# Fitting a minibinder to a Burkholderia TonB domain

A site built mostly of β-strands poses two chemical problems. Exposed backbone groups need hydrogen-bond partners, while the neighboring side chains form a patchwork of nonpolar, polar and charged surfaces. Our target, a TonB C-terminal domain-containing protein from Burkholderia, presents such a site to a 94-residue minibinder.

Target sequence: MLIRTSYLYPAVSAVLLSGCAMLSSSQESKLTCHIPRAVYPDSAKPLTRPITVLVRALMTTSGEAQNVTVTTSSRNAAADRAAVDAMTHATCAQTGATANPFLLTQPFVFEPRRGE

Starting binder: QDEYNVTLDVGGLAPPGASARARRRAARRFLRRQLRRVRRLLRRLGDRDWEKIYEPFSLLYAYAAALRQRGYDADAERLERRVAREFERVMRDA

Co-folded model of the target and the binder:
């Protein structure tokens, strides 16, 4: 009977539990984008190593891509064009916030085909 | 080889109205999470799955875009510069 409650923190625990209920308002911080796969054309010269392209678009309030530009070229025109074509069809949506236009940068990676 | 879309579902942003310190802390946590994913993927992937490596980086750029959409351009630019350095480092080692 003597030592059962030398633990004097039950009020602190109860306060912490009450605090958890106040955290529910942060769930609306979400951006969802759909980015089509860029396809390296079969008609272009085969790749010998992985190459990358960075492109950037202005995403409109409706979530559509505009003003797609290459910010870092792969130095391969076919890959750069494939990345721009894919990014042109990208879409984004944001839940729980006022939609504003914003800049989105997207990397694209192109790999050599099997055995190359 | 079917057409494949990448869905970028960005989470872990600090709540709207959060302080600059809280925003920076949240961005660092998200960055570390994605870089851990990259390291795990690099250990498991052979030469033929490089496209899976870019999804964590796409998410990082999408996180920066979400910061810009909220008007935090300086935070977004800082994150983008860090992400670009990490991406170049990973791709150089390919």
């Amino acid at each position: 009977m003597l030592i059962r409650t030398s633990y004097l923190y039950p009020a602190v625990s109860a306060v912490l539990l009450s605090g958890c209920a106040m955290l529910s308002s942060s769930q609306e911080s979400k951006l969802t984008c759909h980015i089509p796969r860029a396809v390296y054309p079969d008609s272009a010269k085969p790749l010998t190593r992985p190459i990358t392209v960075l492109v950037r678009a202005l995403m409109t309030t409706s979530g559509e891509a505009q003003n797609v530009t290459v910010t870092t070229s792969s130095r391969n025109a076919a890959a750069d064009r494939a990345a721009v074509d894919a990014m042109t069809h990208a879409t984004c949506a944001q839940t729980g916030a006022t939609a504003n236009p914003f800049l989105l940068t997207q990397p694209f990676v192109f790999e050599p085909r099997r055995g190359e | 080889q079917d057409e494949y879309n990448v869905t970028l579902d960005v989470g872990g942003l600090a709540p709207p109205g959060a302080s600059a310190r809280a925003r920076r802390r949240a961005a660092r946590r998200f960055l570390r999470r994605q870089l851990r994913r990259v390291r795990r993927l690099l250990r498991r992937l052979g030469d033929r799955d490089w496209e899976k490596i870019y999804e964590p980086f796409s998410l990082l750029y999408a996180y920066a875009a979400a910061l810009r959409q909220r008007g935090y351009d300086a935070d977004a630019e800082r994150l983008e510069r860090r992400v670009a350095r990490e991406f170049e480092r990973v791709m150089r080692d390919a």

However plausible they seem, all structures and binding effects here are computed, not measured.

## Tyr61Phe

Once Tyr61Phe is adopted, the binder is predicted to bind more tightly. In the binder's helix 2, tyrosine rests against target Thr105 and Pro107. Phenylalanine keeps both and adds target Leu54, suggesting that this patch prefers a ring without a hydroxyl. Although backbone hydrogen bonds to target Glu111 are lost elsewhere, this mutant becomes the current lead.

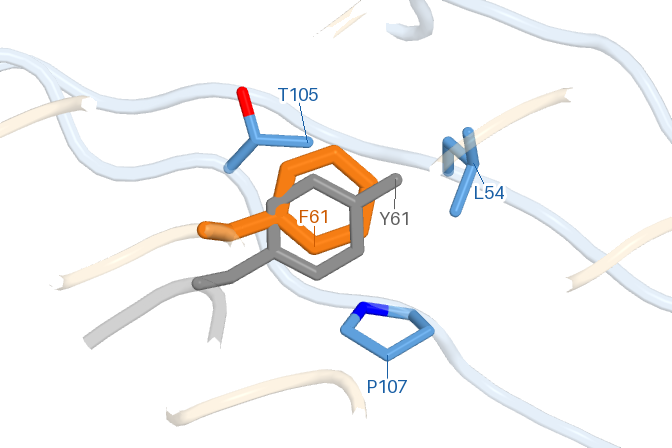
Tyr61Phe, with the old side chain gray, the new one orange, and target Leu54, Thr105 and Pro107 blue. Throughout, dashed lines are the polar contacts of just the one model drawn; some don't hold up in repeat predictions, and the text doesn't count them.

## Trp50Glu and Phe57Ala

Predicted binding is severely impaired in the Trp50Glu/Phe57Ala mutant. The original helix 2 rings only graze target Glu111 and Pro107, respectively, yet no reliable complex emerges without them. They may support the binder's fold, but this pair cannot separate their roles.

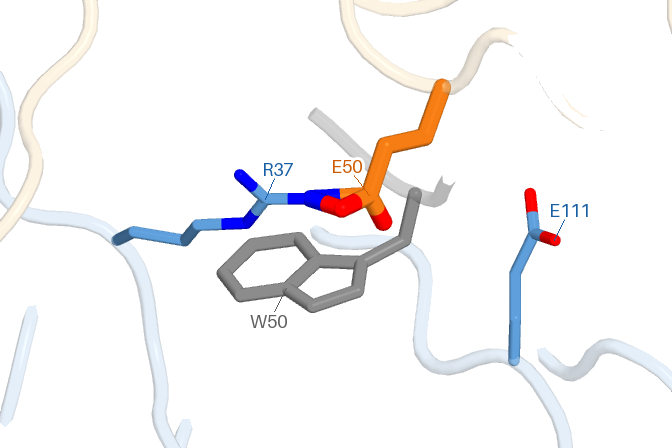
Trp50Glu beside target Arg37 and Glu111.

## Phe57His

Phe57His makes for a far worse predicted binder. Phenylalanine only brushes target Pro107, so direct contacts do not explain why the mutant cannot be placed confidently. Perhaps the smaller, more polar histidine disturbs packing within the binder.

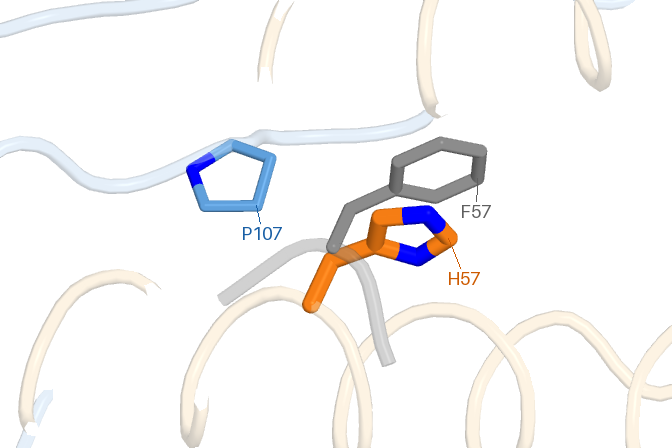
Phe57His near target Pro107.

## Arg92Glu

Taken on its own, Arg92Glu appears binding-neutral in the model. This helix 3 arginine hardly reaches target Arg49, and glutamate finds no lasting partner, so the reversed charge probably sits too far out to matter.

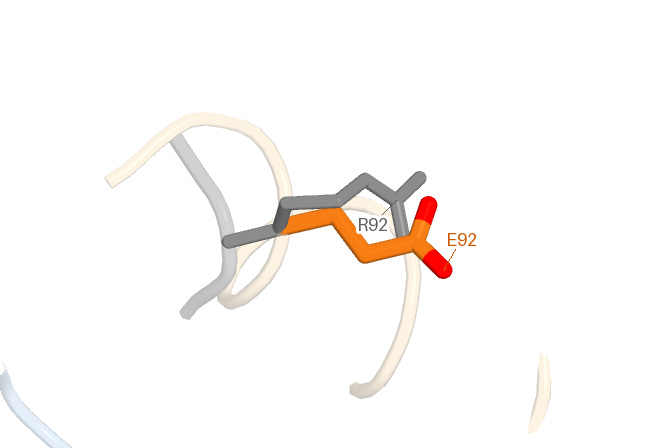
Arg92Glu, with no target residue close enough to draw.

## Met91Leu

Here Met91Leu lowers predicted binding. Both side chains reach from helix 3 to target Thr52 and Val109, so the contacts leave the loss unexplained.

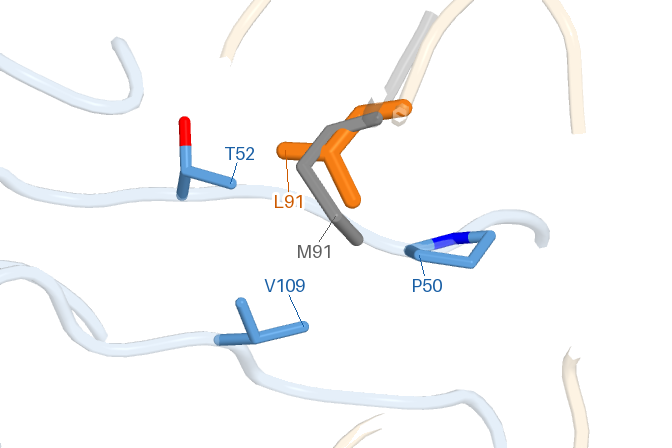
Met91Leu with target Pro50, Thr52 and Val109.

## Met91Ile

With Met91Ile in place, the binder is expected to bind about as before. Isoleucine retains target Thr52 and Val109 and adds Pro50, without evident benefit. Since its isomer leucine fares worse, shape seems to matter here. The current lead keeps methionine.

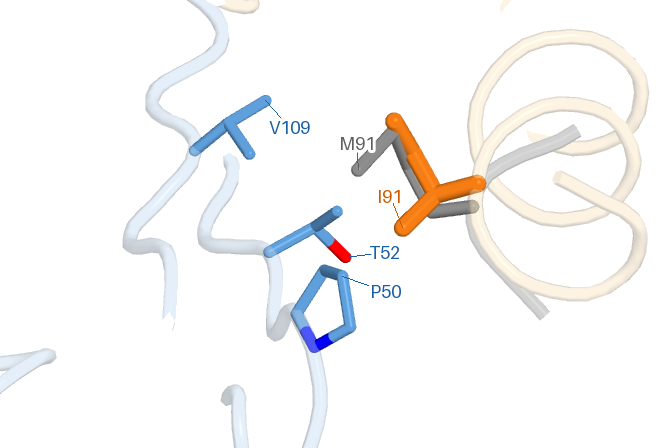
Met91Ile against target Pro50, Thr52 and Val109.

## Ala62Trp

In computed binding, the Ala62Trp mutant is essentially unchanged. Alanine on helix 2 scarcely meets target Leu104, whereas tryptophan covers target Leu31, Cys33 and Leu104 and hydrogen-bonds to Gln106. The binder also shifts, which may offset the added contact. Alanine stays.

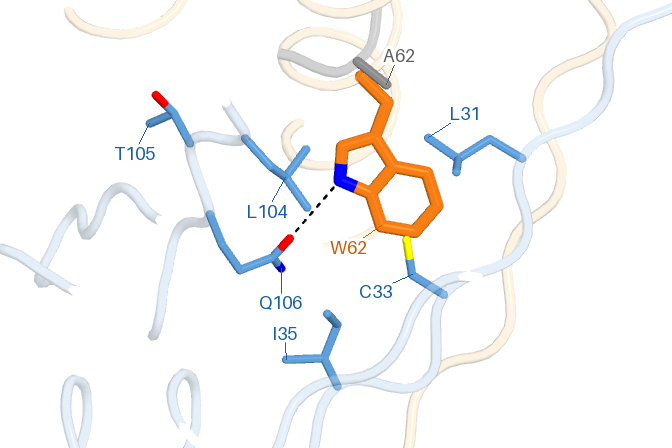
Ala62Trp among target Leu31, Cys33, Leu104 and Gln106.

## Val6Ala and Phe87Arg

Together, Val6Ala and Phe87Arg make for a much poorer binder in the prediction. In the current lead, Val6 on strand 1 pairs its backbone with target Cys33, and Phe87 on helix 3 covers target Thr52, Leu54, Pro107 and Val109. The mutant has no dependable placement. Burying a charge on that largely nonpolar patch is a likely cost, though Val6Ala may contribute.

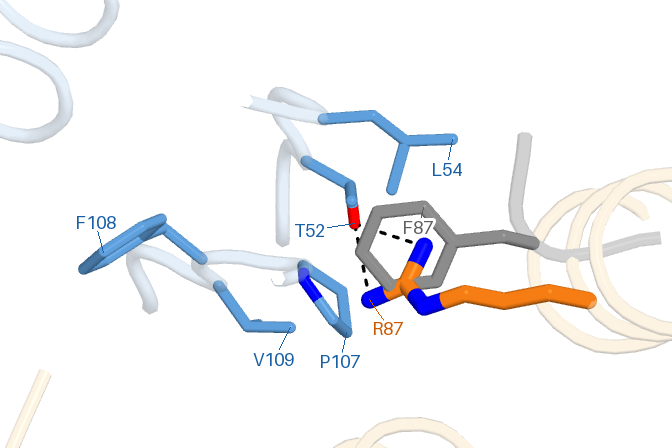
Phe87Arg facing target Thr52, Leu54, Pro107 and Val109.

## Tyr4Ala and Phe61Leu

Taken as a pair, Tyr4Ala and Phe61Leu strongly disfavor modelled binding. Binder Tyr4 normally pairs its backbone with target Ile35, while Phe61 lies on target Leu54, Thr105 and Pro107. No convincing complex remains. Alanine is a poorer strand former and leucine lacks a flat ring, so either could be responsible.

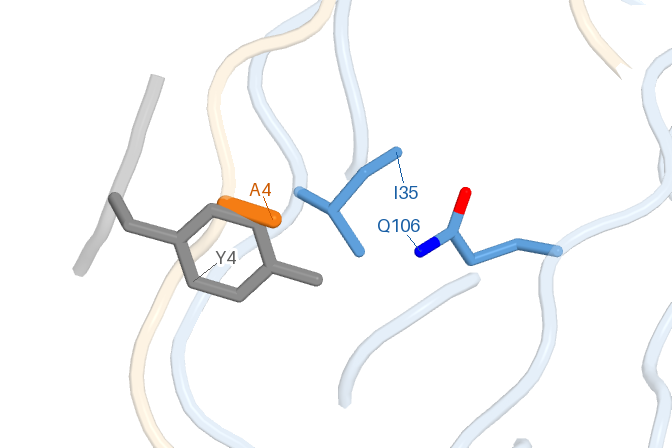
Tyr4Ala near target Ile35 and Gln106.

## Phe87Pro

Here Phe87Pro reduces expected binding. The ring's contacts with target Thr52, Leu54, Pro107 and Val109 vanish, proline makes no steady replacement, and the binder moves. Lacking a backbone NH, proline may also distort helix 3.

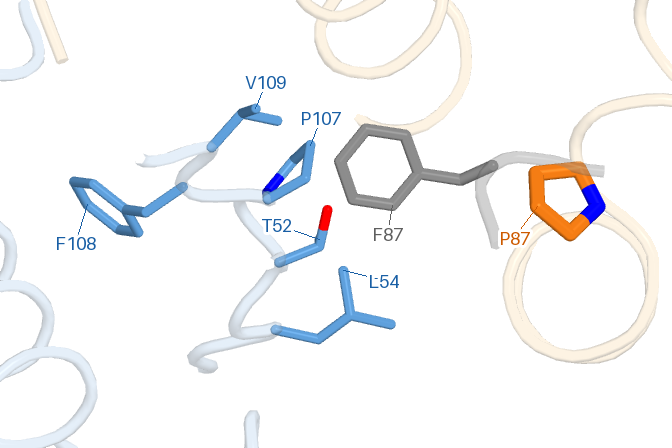
Phe87Pro with target Thr52, Leu54, Pro107 and Val109.

## Phe87Ile

Once Phe87Ile is introduced, predicted binding tightens. Of the ring's partners, isoleucine keeps only target Thr52, but binder Trp50 now settles against target Pro50 and Val109 and gains a backbone hydrogen bond to Glu111. A compact nonpolar residue that preserves the helix may let neighboring regions seat better. This mutant becomes the current lead.

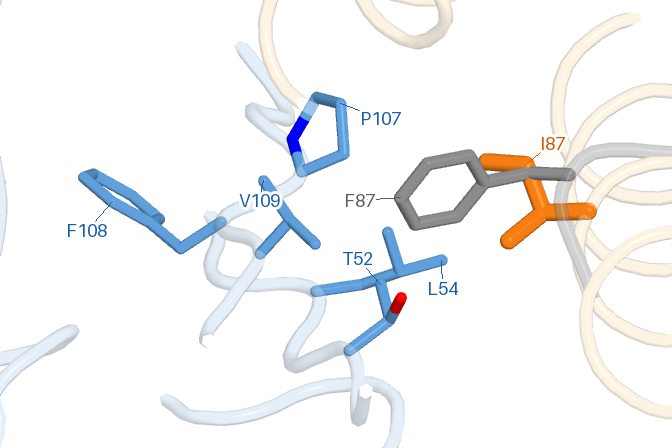
Phe87Ile beside target Thr52, Leu54, Pro107 and Val109.

## Tyr54His and Phe61Val

Computed binding is greatly impaired in the Tyr54His/Phe61Val mutant. Binder Tyr54, on helix 2, hydrogen-bonds to target Thr52 and lies against it, Pro107 and Val109; histidine holds none of these steadily. Binder Val61 keeps target Thr105 and Pro107 but loses Leu54, and the binder shifts. Both smaller residues may leave the interface underfilled.

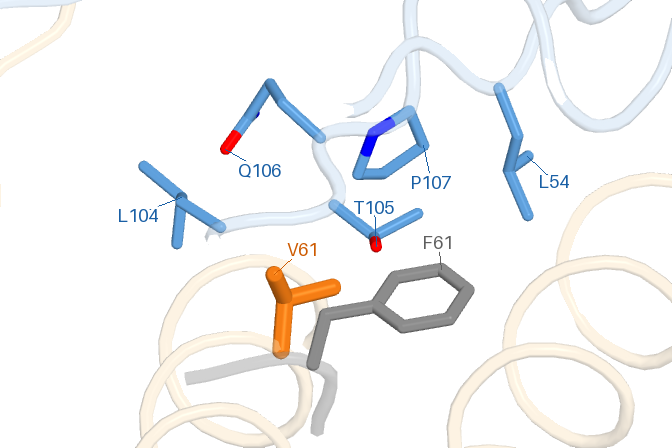
Phe61Val with target Leu54, Thr105 and Pro107.

## Phe61Glu

Against this target, Phe61Glu makes for a far weaker predicted binder. The ring over target Leu54, Thr105 and Pro107 gives way to a carboxylate, and no trustworthy bound arrangement results. That patch probably cannot repay the cost of stripping water from a charge.

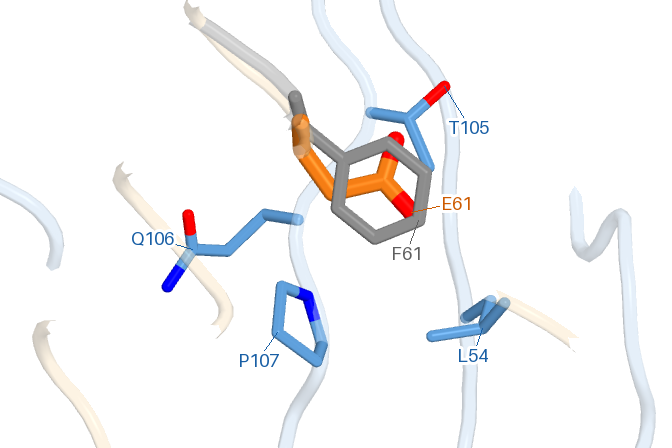
Phe61Glu laid onto the current lead's pose, near target Leu54, Thr105, Gln106 and Pro107.

## Ser58Val

By itself, Ser58Val appears to disfavor binding sharply in the model. Serine on helix 2 hydrogen-bonds to target Gln106, whereas valine has no hydroxyl and leans on target Pro107 instead. The binder shifts, and its Tyr54 loses target Thr52. Both small size and polarity seem useful at this position.

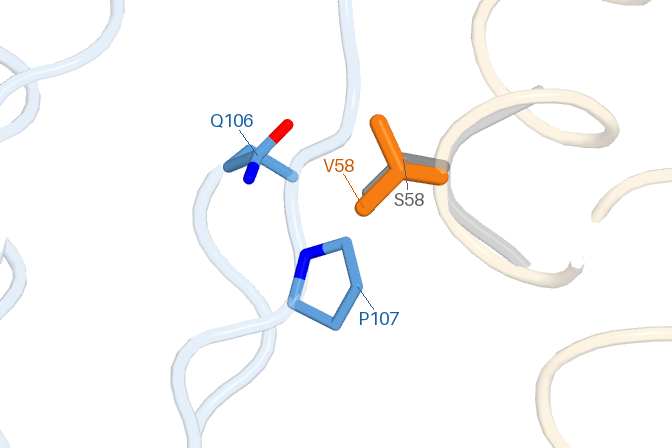
Ser58Val beside target Gln106 and Pro107.

## Thr7Asp

Here Thr7Asp keeps predicted binding roughly steady. Threonine on strand 1 skims target Lys30, Leu31 and Thr32. Aspartate gains a hydrogen bond to that Thr32, while binder Val10 loses its packing against target Ser29. These effects may cancel, and the mutation is not kept.

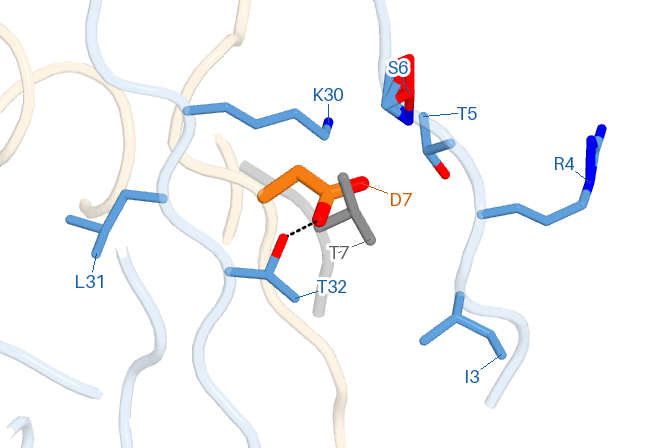
Thr7Asp near target Lys30, Leu31 and Thr32.

## Arg68Trp

With Arg68Trp, the binder is expected to hold the target much as before. Tryptophan preserves this helix 2 position's contact with target Leu103 and removes a positive charge near target Arg56. That repulsion is presumably mild, and the current lead retains arginine.

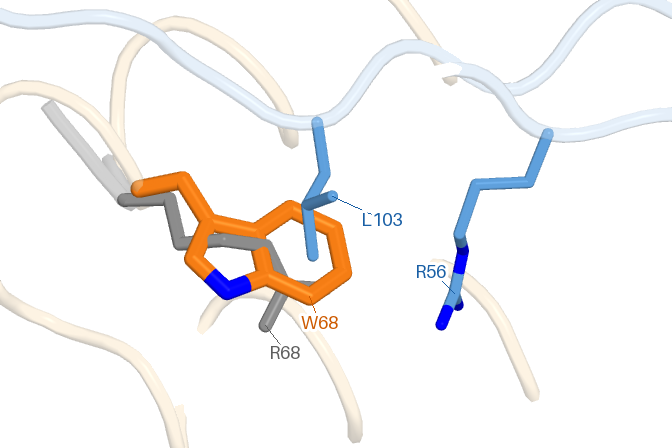
Arg68Trp with target Arg56 and Leu103.

## Met91Tyr

Modelled binding is heavily impaired in the Met91Tyr mutant. In the current lead, methionine rests on target Pro50 and Ile51, with a backbone hydrogen bond to Arg49. Tyrosine trades these for target Val109, and binder Tyr54 loses target Thr52 as the complex rearranges. The rigid ring may be too bulky here.

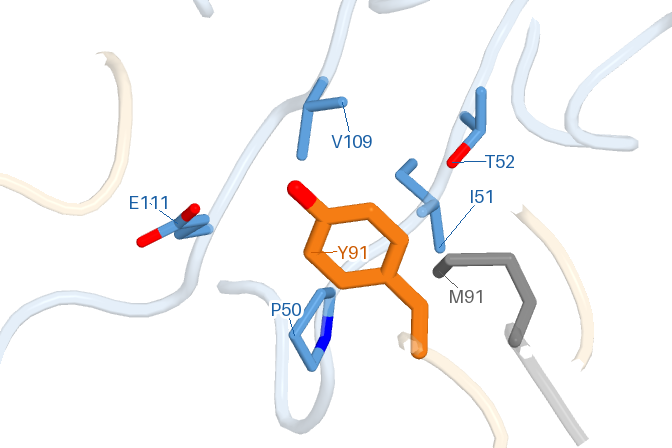
Met91Tyr among target Pro50, Ile51, Thr52 and Val109.

## Glu3Tyr and Tyr54Met

Together, Glu3Tyr and Tyr54Met make for a better predicted binder. On strand 1, glutamate only skirts target His34 through Arg37, whereas tyrosine lies against His34 and Pro36, rings that suit an aromatic partner. Binder Met54 keeps target Pro107 and Val109 but gives up Thr52, hydrogen bond included. Neither mutation is tested alone, so the gain belongs to the pair, and both are kept.

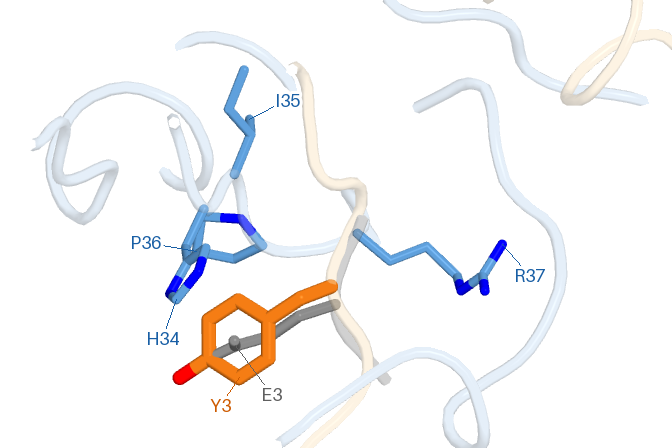
Glu3Tyr alongside target His34, Ile35, Pro36 and Arg37.

## What this target wants from a binder

The best design combines Glu3Tyr, Tyr54Met, Tyr61Phe and Phe87Ile, and is predicted to bind far better than the start, with a confidently modelled interface.

Final binder: QDYYNVTLDVGGLAPPGASARARRRAARRFLRRQLRRVRRLLRRLGDRDWEKIMEPFSLLFAYAAALRQRGYDADAERLERRVAREIERVMRDA

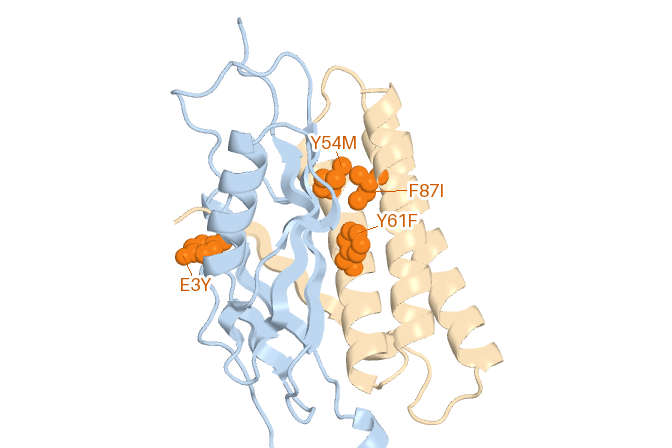
The final complex, with the target pale blue, the binder pale orange, and side chains that differ from the start as orange spheres.

The predictions favor a binder whose backbone, at positions 2, 4, 6, 8 and 10, pairs along target Ser29 to Arg37, while its helices cover the patch around target Pro107. On the binder, they favor phenylalanine at 57 and 61, a small hydrogen-bonding serine at 58, compact nonpolar isoleucine at 87, and methionine at 91, where isoleucine is also tolerated in an earlier lead. Tyr3 and Met54 are favored together, and Trp50 supplies a broad nonpolar contact. Binder Asp2 and Glu51 form salt bridges with target Arg37, as binder Glu80 does with target Arg56.

The predictions disfavor glutamate at 61, histidine at 57, valine at 58, proline at 87, and leucine or tyrosine at 91. Extra contacts at 7 or 62 and charge changes at 68 or 92 bring no clear computed gain, so fit over the central patch appears to matter more than added contact alone.